User: The target is a DNA-binding protein from Alphaproteobacteria, possibly a single domain of it: MDIRDIFAQNIRRVRRQRGVSQEELASLANIDRTYVSALERSVYSASLDVVASIAKALDVEPHELLLKSRRN

The starting nanobody is: QVQLQESGGGLVQPGGSLRLSCTASESISSFLSMGWYRQISGKERELVARIWRGGTYTDYSDSVKGRFTITRDNTKNTVYLQMNSLKRGDTAVYYCNARRIVSGSVEDIWGQGTQVTVSS

Predicted complex (target, then binder):
């Protein structure tokens, strides 16, 4: 599985668990909503700073957003 | 402006319990999260517990896991922190926090704080 797919899946999962919309995540992470949408569709490769900003916004460690799910 | 009112602090012996309450001046169902931070004398404010809008998802600092429980009651616009098995190291000013998005910007709202002192 591509790292962009892993990141996209983890953002979506963690965000939904917390009841956070894509627009709200964008505001929390100080990035554009369209960029959040693109990341969740695996369109772009996020910089390390963007990974860190999203992790901080969702109160997880950056590595948690990059770990492959136990299920395939 | 949204205001947060904390209550329930005080003096307690080690091993004792306290329940903190935080009541908001308007509905809490729309906040992204509410929670408790504490400031131990001489240290920076640190997260204790947080409850997210999406249901029952909660965060706890490692130092309080298993001893503290955060809950919320939307009908009373109140968040509670049940603190059990209190230790001397839990002595701090405890602040309620609420977070929301207003016009695309993050807003953090803080209470005035309530002192918790664990002493024999």
């Amino acid at each position: 599985m591509d790292i962009r797919d892993i990141f996209a899946q983890n953002i979506r999962r963690v965000r939904r668990q917390r009841g956070v919309s894509q627009e709200e995540l964008a505001s929390l992470a100080n990035i554009d909503r369209t960029y959040v949408s693109a990341l969740e569709r695996s369109v772009y490769s996020a910089s390390l700073d963007v990974v860190a900003s999203i992790a901080k916004a969702l109160d997880v460690e950056p590595h948690e957003l990059l770990l492959k799910s136990r299920r395939n | 402006q949204v205001q947060l009112q904390e209550s329930g602090g005080g003096l307690v012996q080690p091993g004792g319990s306290l329940r903190l309450s935080c009541t908001a001046s308007e509905s809490i169902s729309s906040f992204l999260s509410m929670g408790w931070y504490r400031q131990i004398s001489g240290k920076e404010r640190e997260l204790v517990a947080r409850i997210w809008r999406g249901g029952t998802y909660t965060d706890y600092s490692d130092s309080v896991k298993g001893r503290f429980t955060i809950t919320r009651d939307n009908t009373k616009n109140t968040v509670y922190l049940q603190m059990n098995s209190l230790k001397r190291g839990d002595t701090a000013v405890y602040y309620c926090n609420a977070r929301r998005i207003v016009s695309g910007s993050v807003e953090d709202i803080w209470g005035q704080g309530t002192q918790v002192t664990v002493s024999s």

How does it sit on the target?

Expert: All structures and effects here come from prediction and may differ from real binding. Numbering is sequential along each chain, with no antibody scheme.

The binder's CDR2 lies against the target's Gln17 and Arg18, in a helix, and the following loop at Gly19 and Val20. It also reaches target Leu58 and Asp59, where the binder's own Asp59 brings a like charge close. Binder Leu32 in CDR1, with Ile101 and Val106 in CDR3, covers the helical patch formed by target Glu24, Ser27 and Leu28.

User: What does Arg53Ser+Gly104Asn do? Binder Arg53 forms a salt bridge with target Glu24 and a hydrogen bond to the target's Gly19 backbone, while Gly104 in CDR3 grazes target Ser27.

Expert: It is predicted to be strongly deleterious, and no reliable binding pose emerges. Serine lacks arginine's reach and charge, a plausible cause, though Asn104 may contribute.

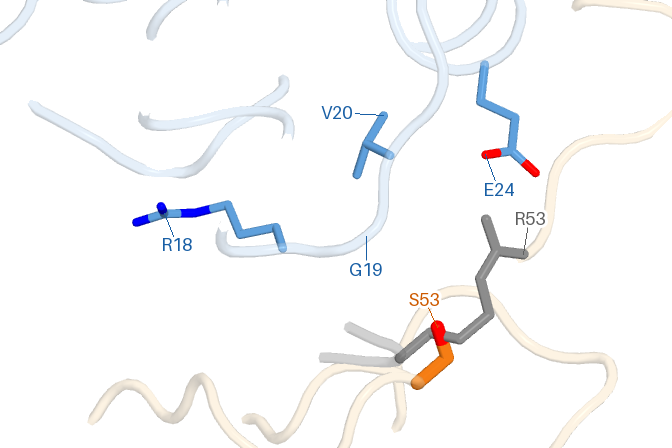
Arg53Ser near target Gly19 and Glu24, with the old side chain gray, the new one orange and target residues blue. Dashes in these pictures mark polar contacts in a single prediction; some don't hold up in repeat predictions, and the text doesn't count them.

User: And Arg50Asn+Trp52Tyr? In CDR2, Arg50 salt-bridges to target Asp59, and Trp52 packs against target Arg18, Val20 and Leu58.

Expert: Predicted binding is reduced, and the placement is uncertain. The pair removes a complementary charge and shrinks an aromatic ring system; either could matter.

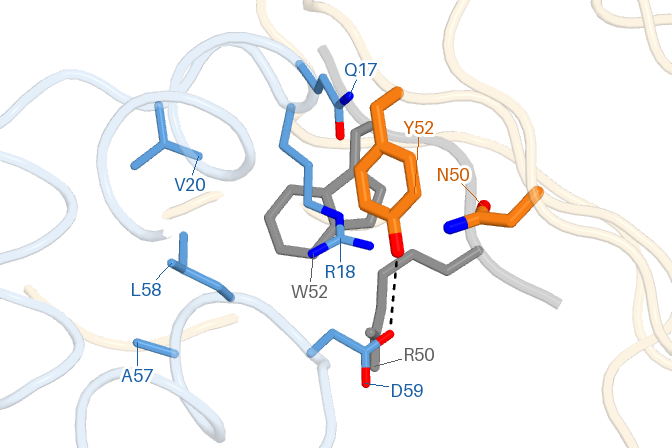
Arg50Asn+Trp52Tyr with target Arg18, Val20, Leu58 and Asp59.

User: What about Arg53Tyr+Gly54Ser? Arg53 holds target Gly19 and Glu24, and Gly54 makes a backbone-to-backbone hydrogen bond with target Arg18.

Expert: This is computed to be highly unfavorable, with no dependable pose. Tyrosine is large but cannot replace the salt bridge, which may explain it.

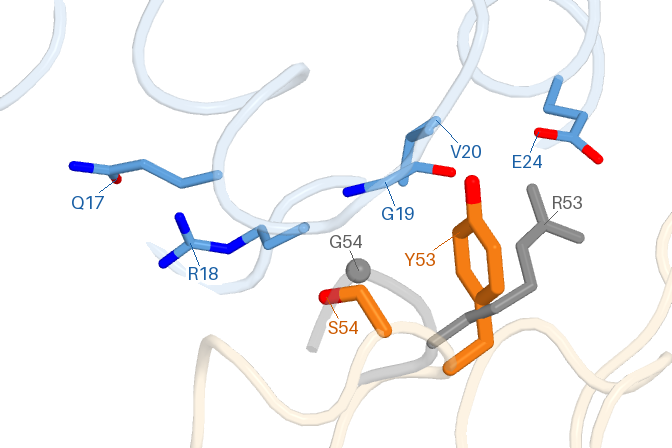
Arg53Tyr+Gly54Ser beside target Arg18, Gly19 and Glu24.

User: How does Arg53Val+Gly54Tyr fare, at those same contacts?

Expert: It is predicted to be severely damaging, again without a settled pose. The charge at 53 is gone, and a ring at 54 might crowd the backbone pairing.

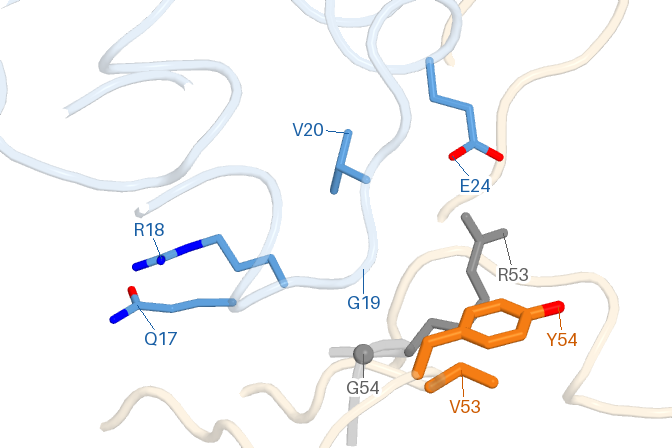
Arg53Val+Gly54Tyr beside target Arg18, Gly19 and Glu24.

User: What of Ser30Arg+Gly104Leu? Ser30 in CDR1 has no stable target contact, and Gly104 just brushes target Ser27.

Expert: Predicted binding is reduced, and the complex is poorly defined. Such sparse starting contacts don't explain the loss, although CDR3 may need glycine's flexibility.

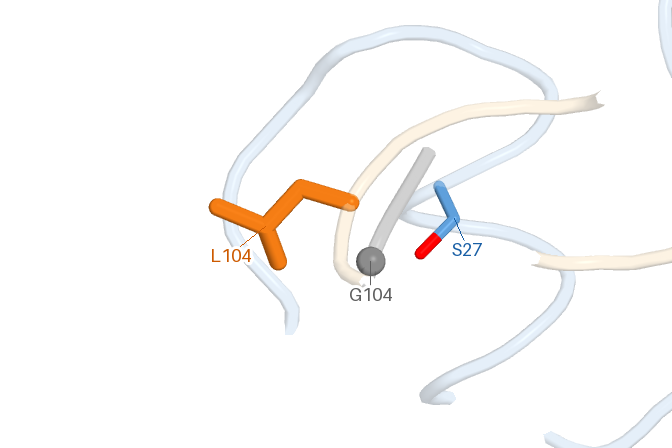
Gly104Leu next to target Ser27.

User: And Asp59Tyr+Ile101Tyr? Binder Asp59 lies near target Asp59, and Ile101 rests on target Glu24, Ser27 and Leu28.

Expert: The pair is predicted to be strongly deleterious and yields no trustworthy pose. Removing a like charge should help in principle, so poor fit of one or both rings seems likely.

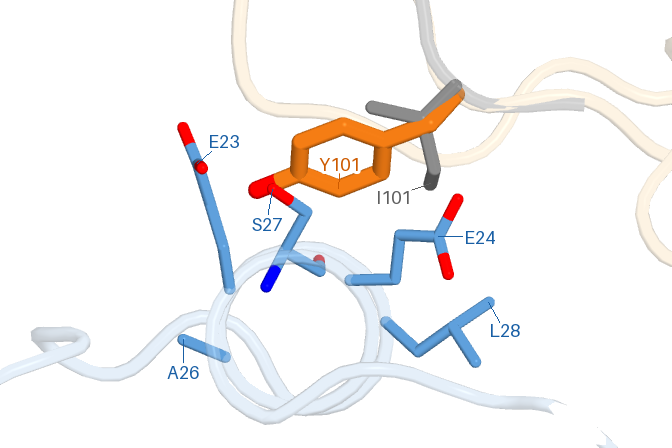
Ile101Tyr against target Glu24, Ser27 and Leu28.

User: What happens with Arg50Lys+Ser105Arg? Arg50 packs and forms a salt bridge with target Asp59, while Ser105 in CDR3 makes no lasting contact.

Expert: It is predicted to be beneficial and becomes the working design. Lys50 keeps the salt bridge, Trp52 gains packing against target Asp59, and Arg105 has no steady partner. Lysine's slimmer tip may leave room for the tryptophan, but the substitutions cannot be credited separately.

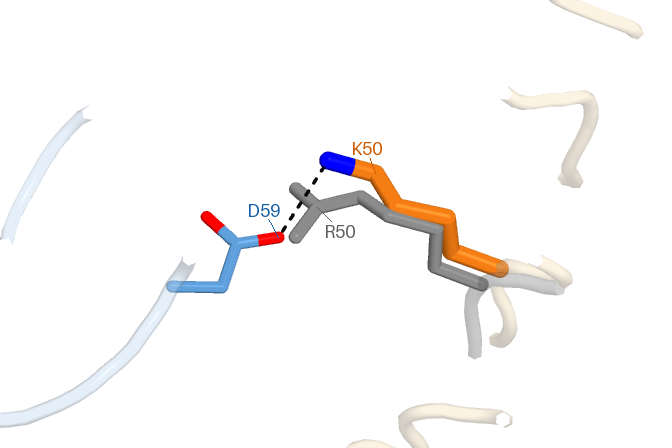
Arg50Lys beside target Asp59.

User: On that background, what about Ile101Phe+Val106Tyr? Both old residues touch target Leu28, and Ile101 also meets target Glu24 and Ser27.

Expert: Predicted binding is greatly reduced, with no clear placement. This helix face may suit compact, branched side chains better than aromatic rings.

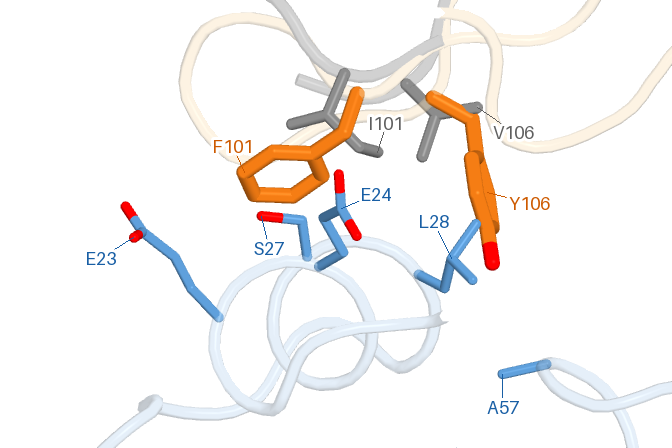
Ile101Phe+Val106Tyr around target Glu24, Ser27 and Leu28.

User: And Trp52Ile+Tyr57Ser? Trp52 spans target Arg18, Val20, Leu58 and Asp59. Tyr57 in CDR2 lies on target Gln17 and Arg18, hydrogen-bonding to the latter.

Expert: It is computed to be highly unfavorable, and the pose is unresolved. Isoleucine is hydrophobic but probably too small to span the tryptophan's site; Ser57's share is unknown.

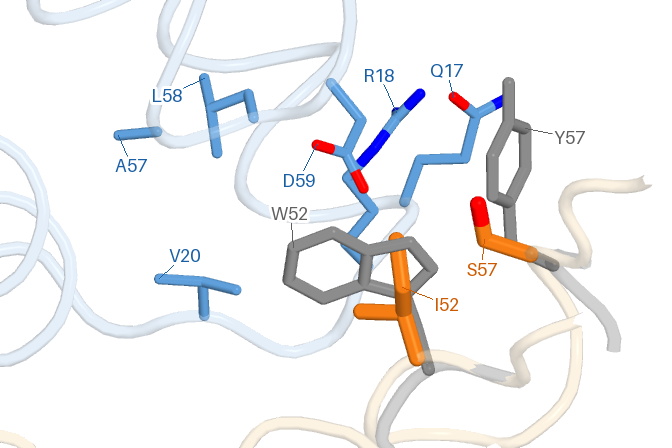
Trp52Ile+Tyr57Ser with target Gln17, Arg18, Val20 and Leu58.

User: What does Trp52Phe+Gly104Ala do? Trp52 has those same contacts, and in the working design Gly104 makes a backbone hydrogen bond to target Ser27.

Expert: Conservative as it looks, it is predicted to be severely damaging, leaving no reliable pose. Phenylalanine offers less surface and no ring NH, and alanine could strain the CDR3 loop.

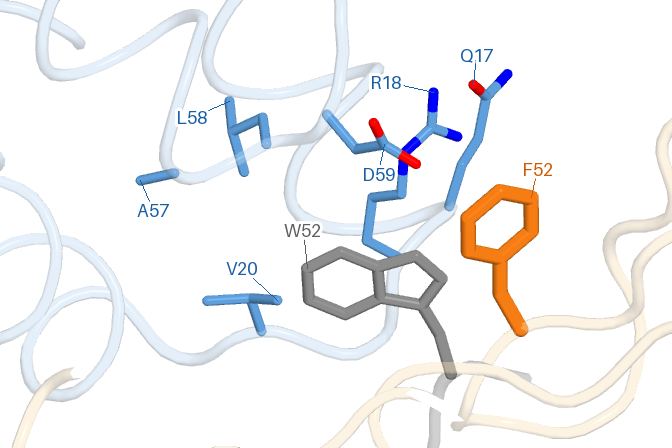
Trp52Phe among target Arg18, Val20, Leu58 and Asp59.

User: How about Gly104Glu+Val106Tyr, where the old residues meet target Ser27 and Leu28 respectively?

Expert: Predicted binding is sharply reduced, and the binder finds no definite position. Lost flexibility at 104 or excess bulk at 106 could be responsible.

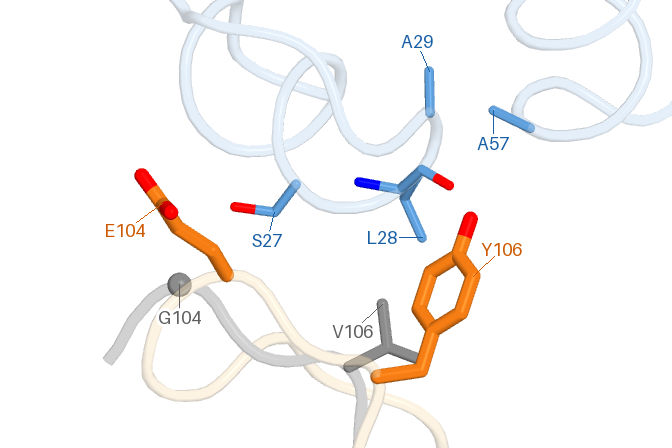
Gly104Glu+Val106Tyr near target Ser27 and Leu28.

User: And Tyr57Phe+Val106Leu? Tyr57 packs against target Gln17 and Arg18 and hydrogen-bonds to the arginine; Val106 leans on target Leu28.

Expert: This is computed to be unfavorable. Both new residues keep their packing, but the hydrogen bond goes with the hydroxyl. Binder Leu32 also loses target Glu24 and Leu28, and Trp52 loses target Val20, suggesting that the binder shifts, perhaps to accommodate the longer leucine.

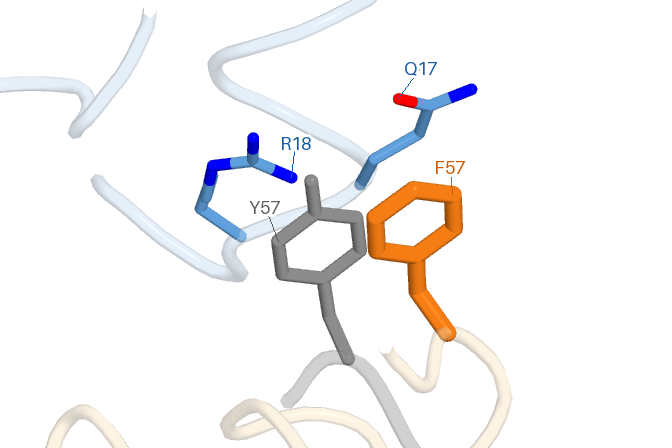
Tyr57Phe beside target Gln17 and Arg18.

User: What about Arg53Asn+Tyr57Arg? Arg53 engages target Gly19 and Glu24, and Tyr57 engages target Gln17 and Arg18.

Expert: It is predicted to be strongly deleterious, with no credible pose. Asparagine cannot supply the salt bridge, and Arg57 might be repelled by target Arg18.

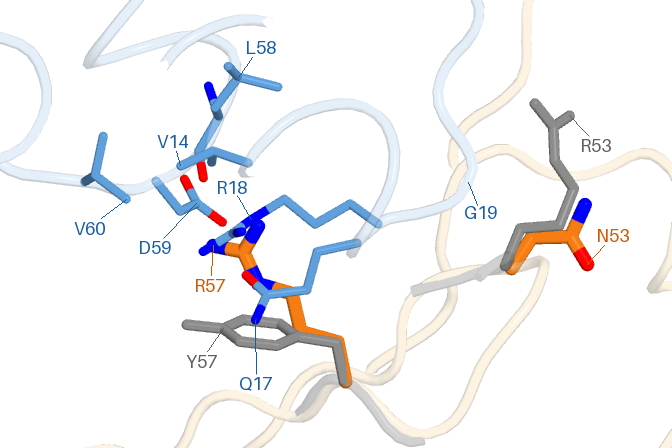
Arg53Asn+Tyr57Arg near target Gln17, Arg18 and Gly19.

User: And Arg99Ser+Gly104Phe? Arg99 in CDR3 skims target Leu28, and Gly104 has its backbone bond to target Ser27.

Expert: Predicted binding is reduced. Ser99 makes no stable contact, and Phe104 packs against target Ser27 in place of the hydrogen bond. Again Leu32 leaves target Glu24 and Leu28, and Trp52 leaves target Val20, so the new packing seems to come at the cost of the wider fit.

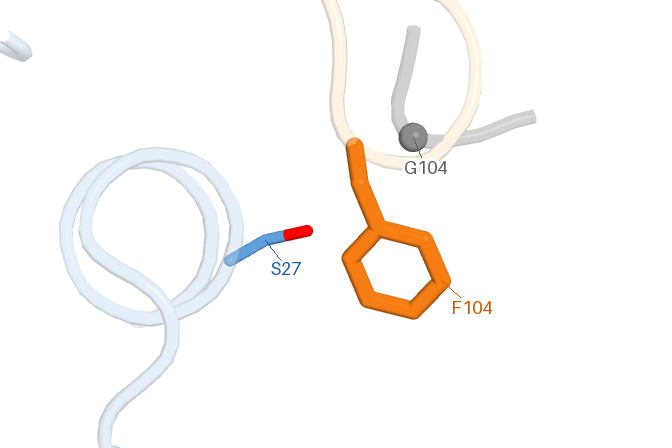
Gly104Phe next to target Ser27.

User: What does Gly54Ala+Thr58Ile do? Gly54 pairs with the backbone of target Arg18, and its CDR2 neighbor Thr58 has no steady contact.

Expert: It is predicted to be advantageous and is carried forward as the working design. Ala54 keeps the backbone bond and adds packing against target Arg18, while Ile58 has no consistent partner. A methyl may fill a small gap, though Ile58 could help indirectly. The earlier serine and tyrosine at 54 came with loss of Arg53, so they say little about this position.

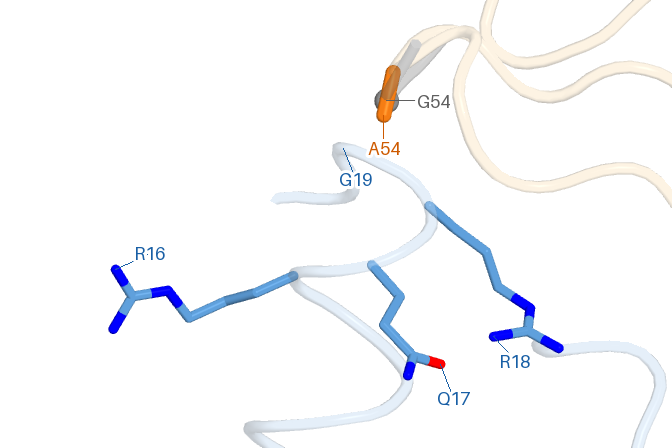
Gly54Ala beside target Gln17, Arg18 and Gly19.

User: And Trp52Tyr+Val106Thr? Trp52 covers target Arg18, Val20, Leu58 and Asp59, and Val106 touches target Leu28.

Expert: The pair is computed to be highly unfavorable. Tyr52 retains only target Arg18, and Thr106 scarcely reaches target Leu28. Leu32 loses its packing and Ala54 its backbone bond, although Arg99 gains a salt bridge to target Asp59. A smaller ring and a more polar side chain apparently loosen both hydrophobic patches.

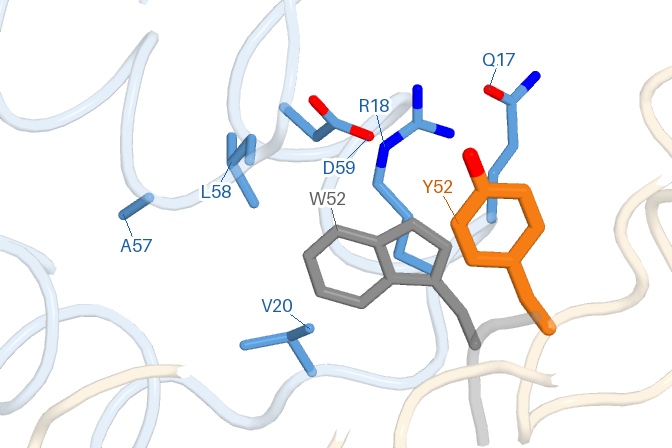
Trp52Tyr among target Arg18, Val20, Leu58 and Asp59.

User: What of Arg99Pro+Ile101Leu? Arg99 lightly touches target Leu28, and Ile101 sits on target Glu24, Ser27 and Leu28.

Expert: It is predicted to be severely damaging, and no firm pose appears. Proline may distort CDR3, or leucine's different branching may fit the helix poorly.

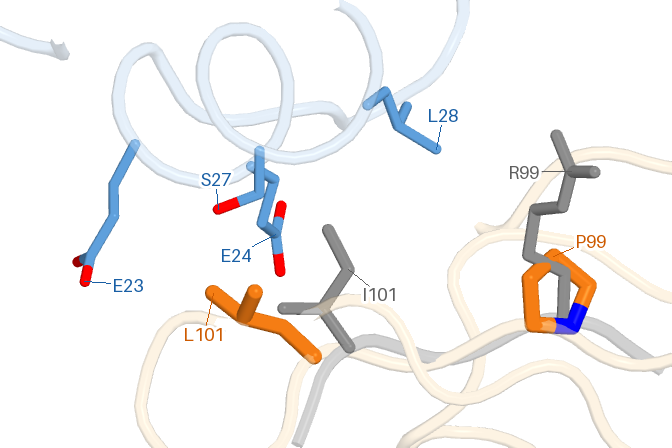
Arg99Pro+Ile101Leu near target Glu24, Ser27 and Leu28.

User: And Tyr57Phe+Asp59Glu? Tyr57 contacts target Gln17 and Arg18, and binder Asp59 faces target Asp59.

Expert: This is predicted to be neutral, so the working design stays. Phe57 keeps the packing without the hydrogen bond, and Glu59 touches target Asp59 but still presents a like charge. The hydroxyl therefore looks dispensable, which points tentatively to Leu106 for the loss with Tyr57Phe+Val106Leu.

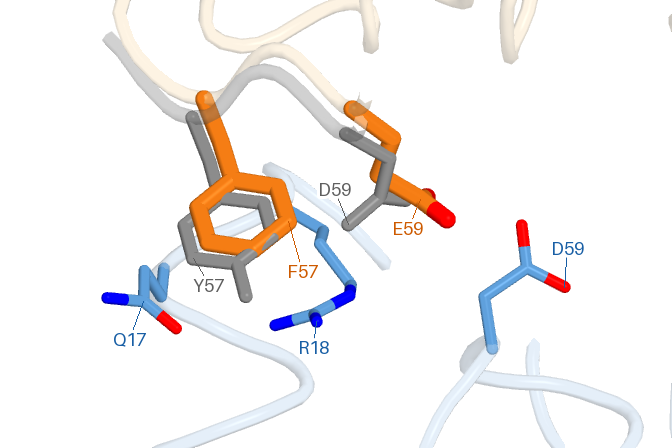
Tyr57Phe+Asp59Glu with target Gln17, Arg18 and Asp59.

User: What about Tyr57Val+Asp59Arg? Again the old residues are the tyrosine on target Gln17 and Arg18 and the aspartate near target Asp59.

Expert: Predicted binding is greatly improved, making this the working design. Neither Val57 nor Arg59 holds a steady target contact. Instead, Trp52 gains packing on target Leu28 and a hydrogen bond to target Asp59, and binder Thr56 bonds to the target's Gln17 backbone. Removing the repulsion and a bulky ring may let CDR2 settle more closely, though neither substitution is isolated.

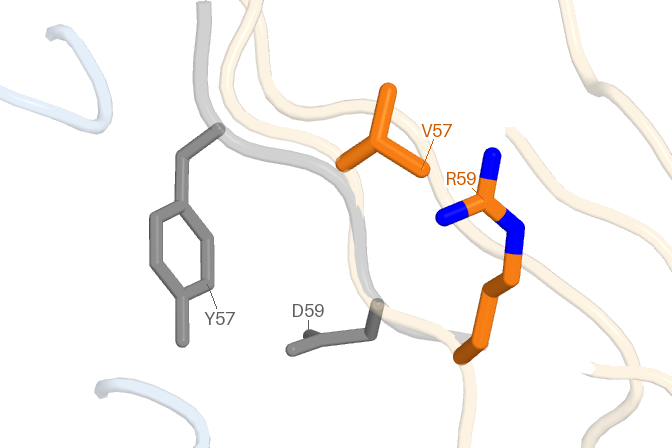
Tyr57Val+Asp59Arg, with no target residue close enough to be drawn.

User: Which design is best overall, and what does this target want from a binder?

Expert: The best carries Arg50Lys+Gly54Ala+Tyr57Val+Thr58Ile+Asp59Arg+Ser105Arg, with a confidently modelled interface and predicted binding far better than the start: QVQLQESGGGLVQPGGSLRLSCTASESISSFLSMGWYRQISGKERELVAKIWRAGTVIRYSDSVKGRFTITRDNTKNTVYLQMNSLKRGDTAVYYCNARRIVSGRVEDIWGQGTQVTVSS

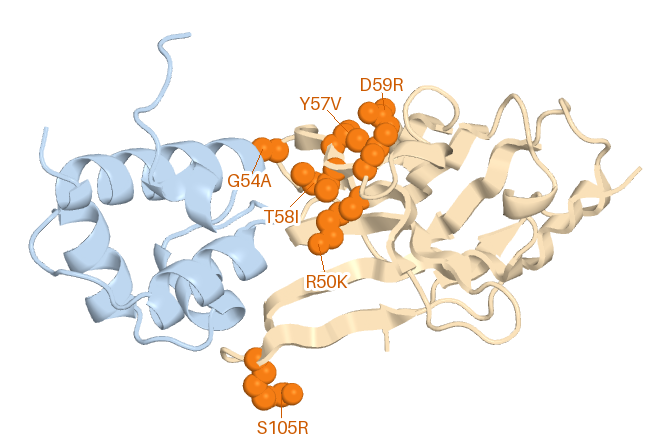
The final complex, target pale blue and binder pale orange, with side chains that differ from the start as orange spheres.

The predictions favor a CDR2 built around Trp52, whose broad ring reaches target Arg18, Val20, Leu28, Leu58 and Asp59. They favor positive charges facing the target's acids: Arg53 for Glu24 and Lys50 for Asp59, which binder Ile58 also packs against in the final model. Along target Gln17 to Gly19, they favor hydrogen bonds to the backbone from Arg53, a small Ala54 and Thr56, with no need for an aromatic at 57.

On the target helix bearing Glu24, Ser27 and Leu28, the preference is for the aliphatic Leu32, Ile101 and Val106, with a flexible Gly104 bonding to target Ser27.

The predictions argue against shrinking Trp52, removing the charge at 53, replacing Gly104, changing the shape or polarity of 101 and 106, and leaving an acid opposite target Asp59. Since the substitutions all come in pairs, each of these positional preferences remains an inference.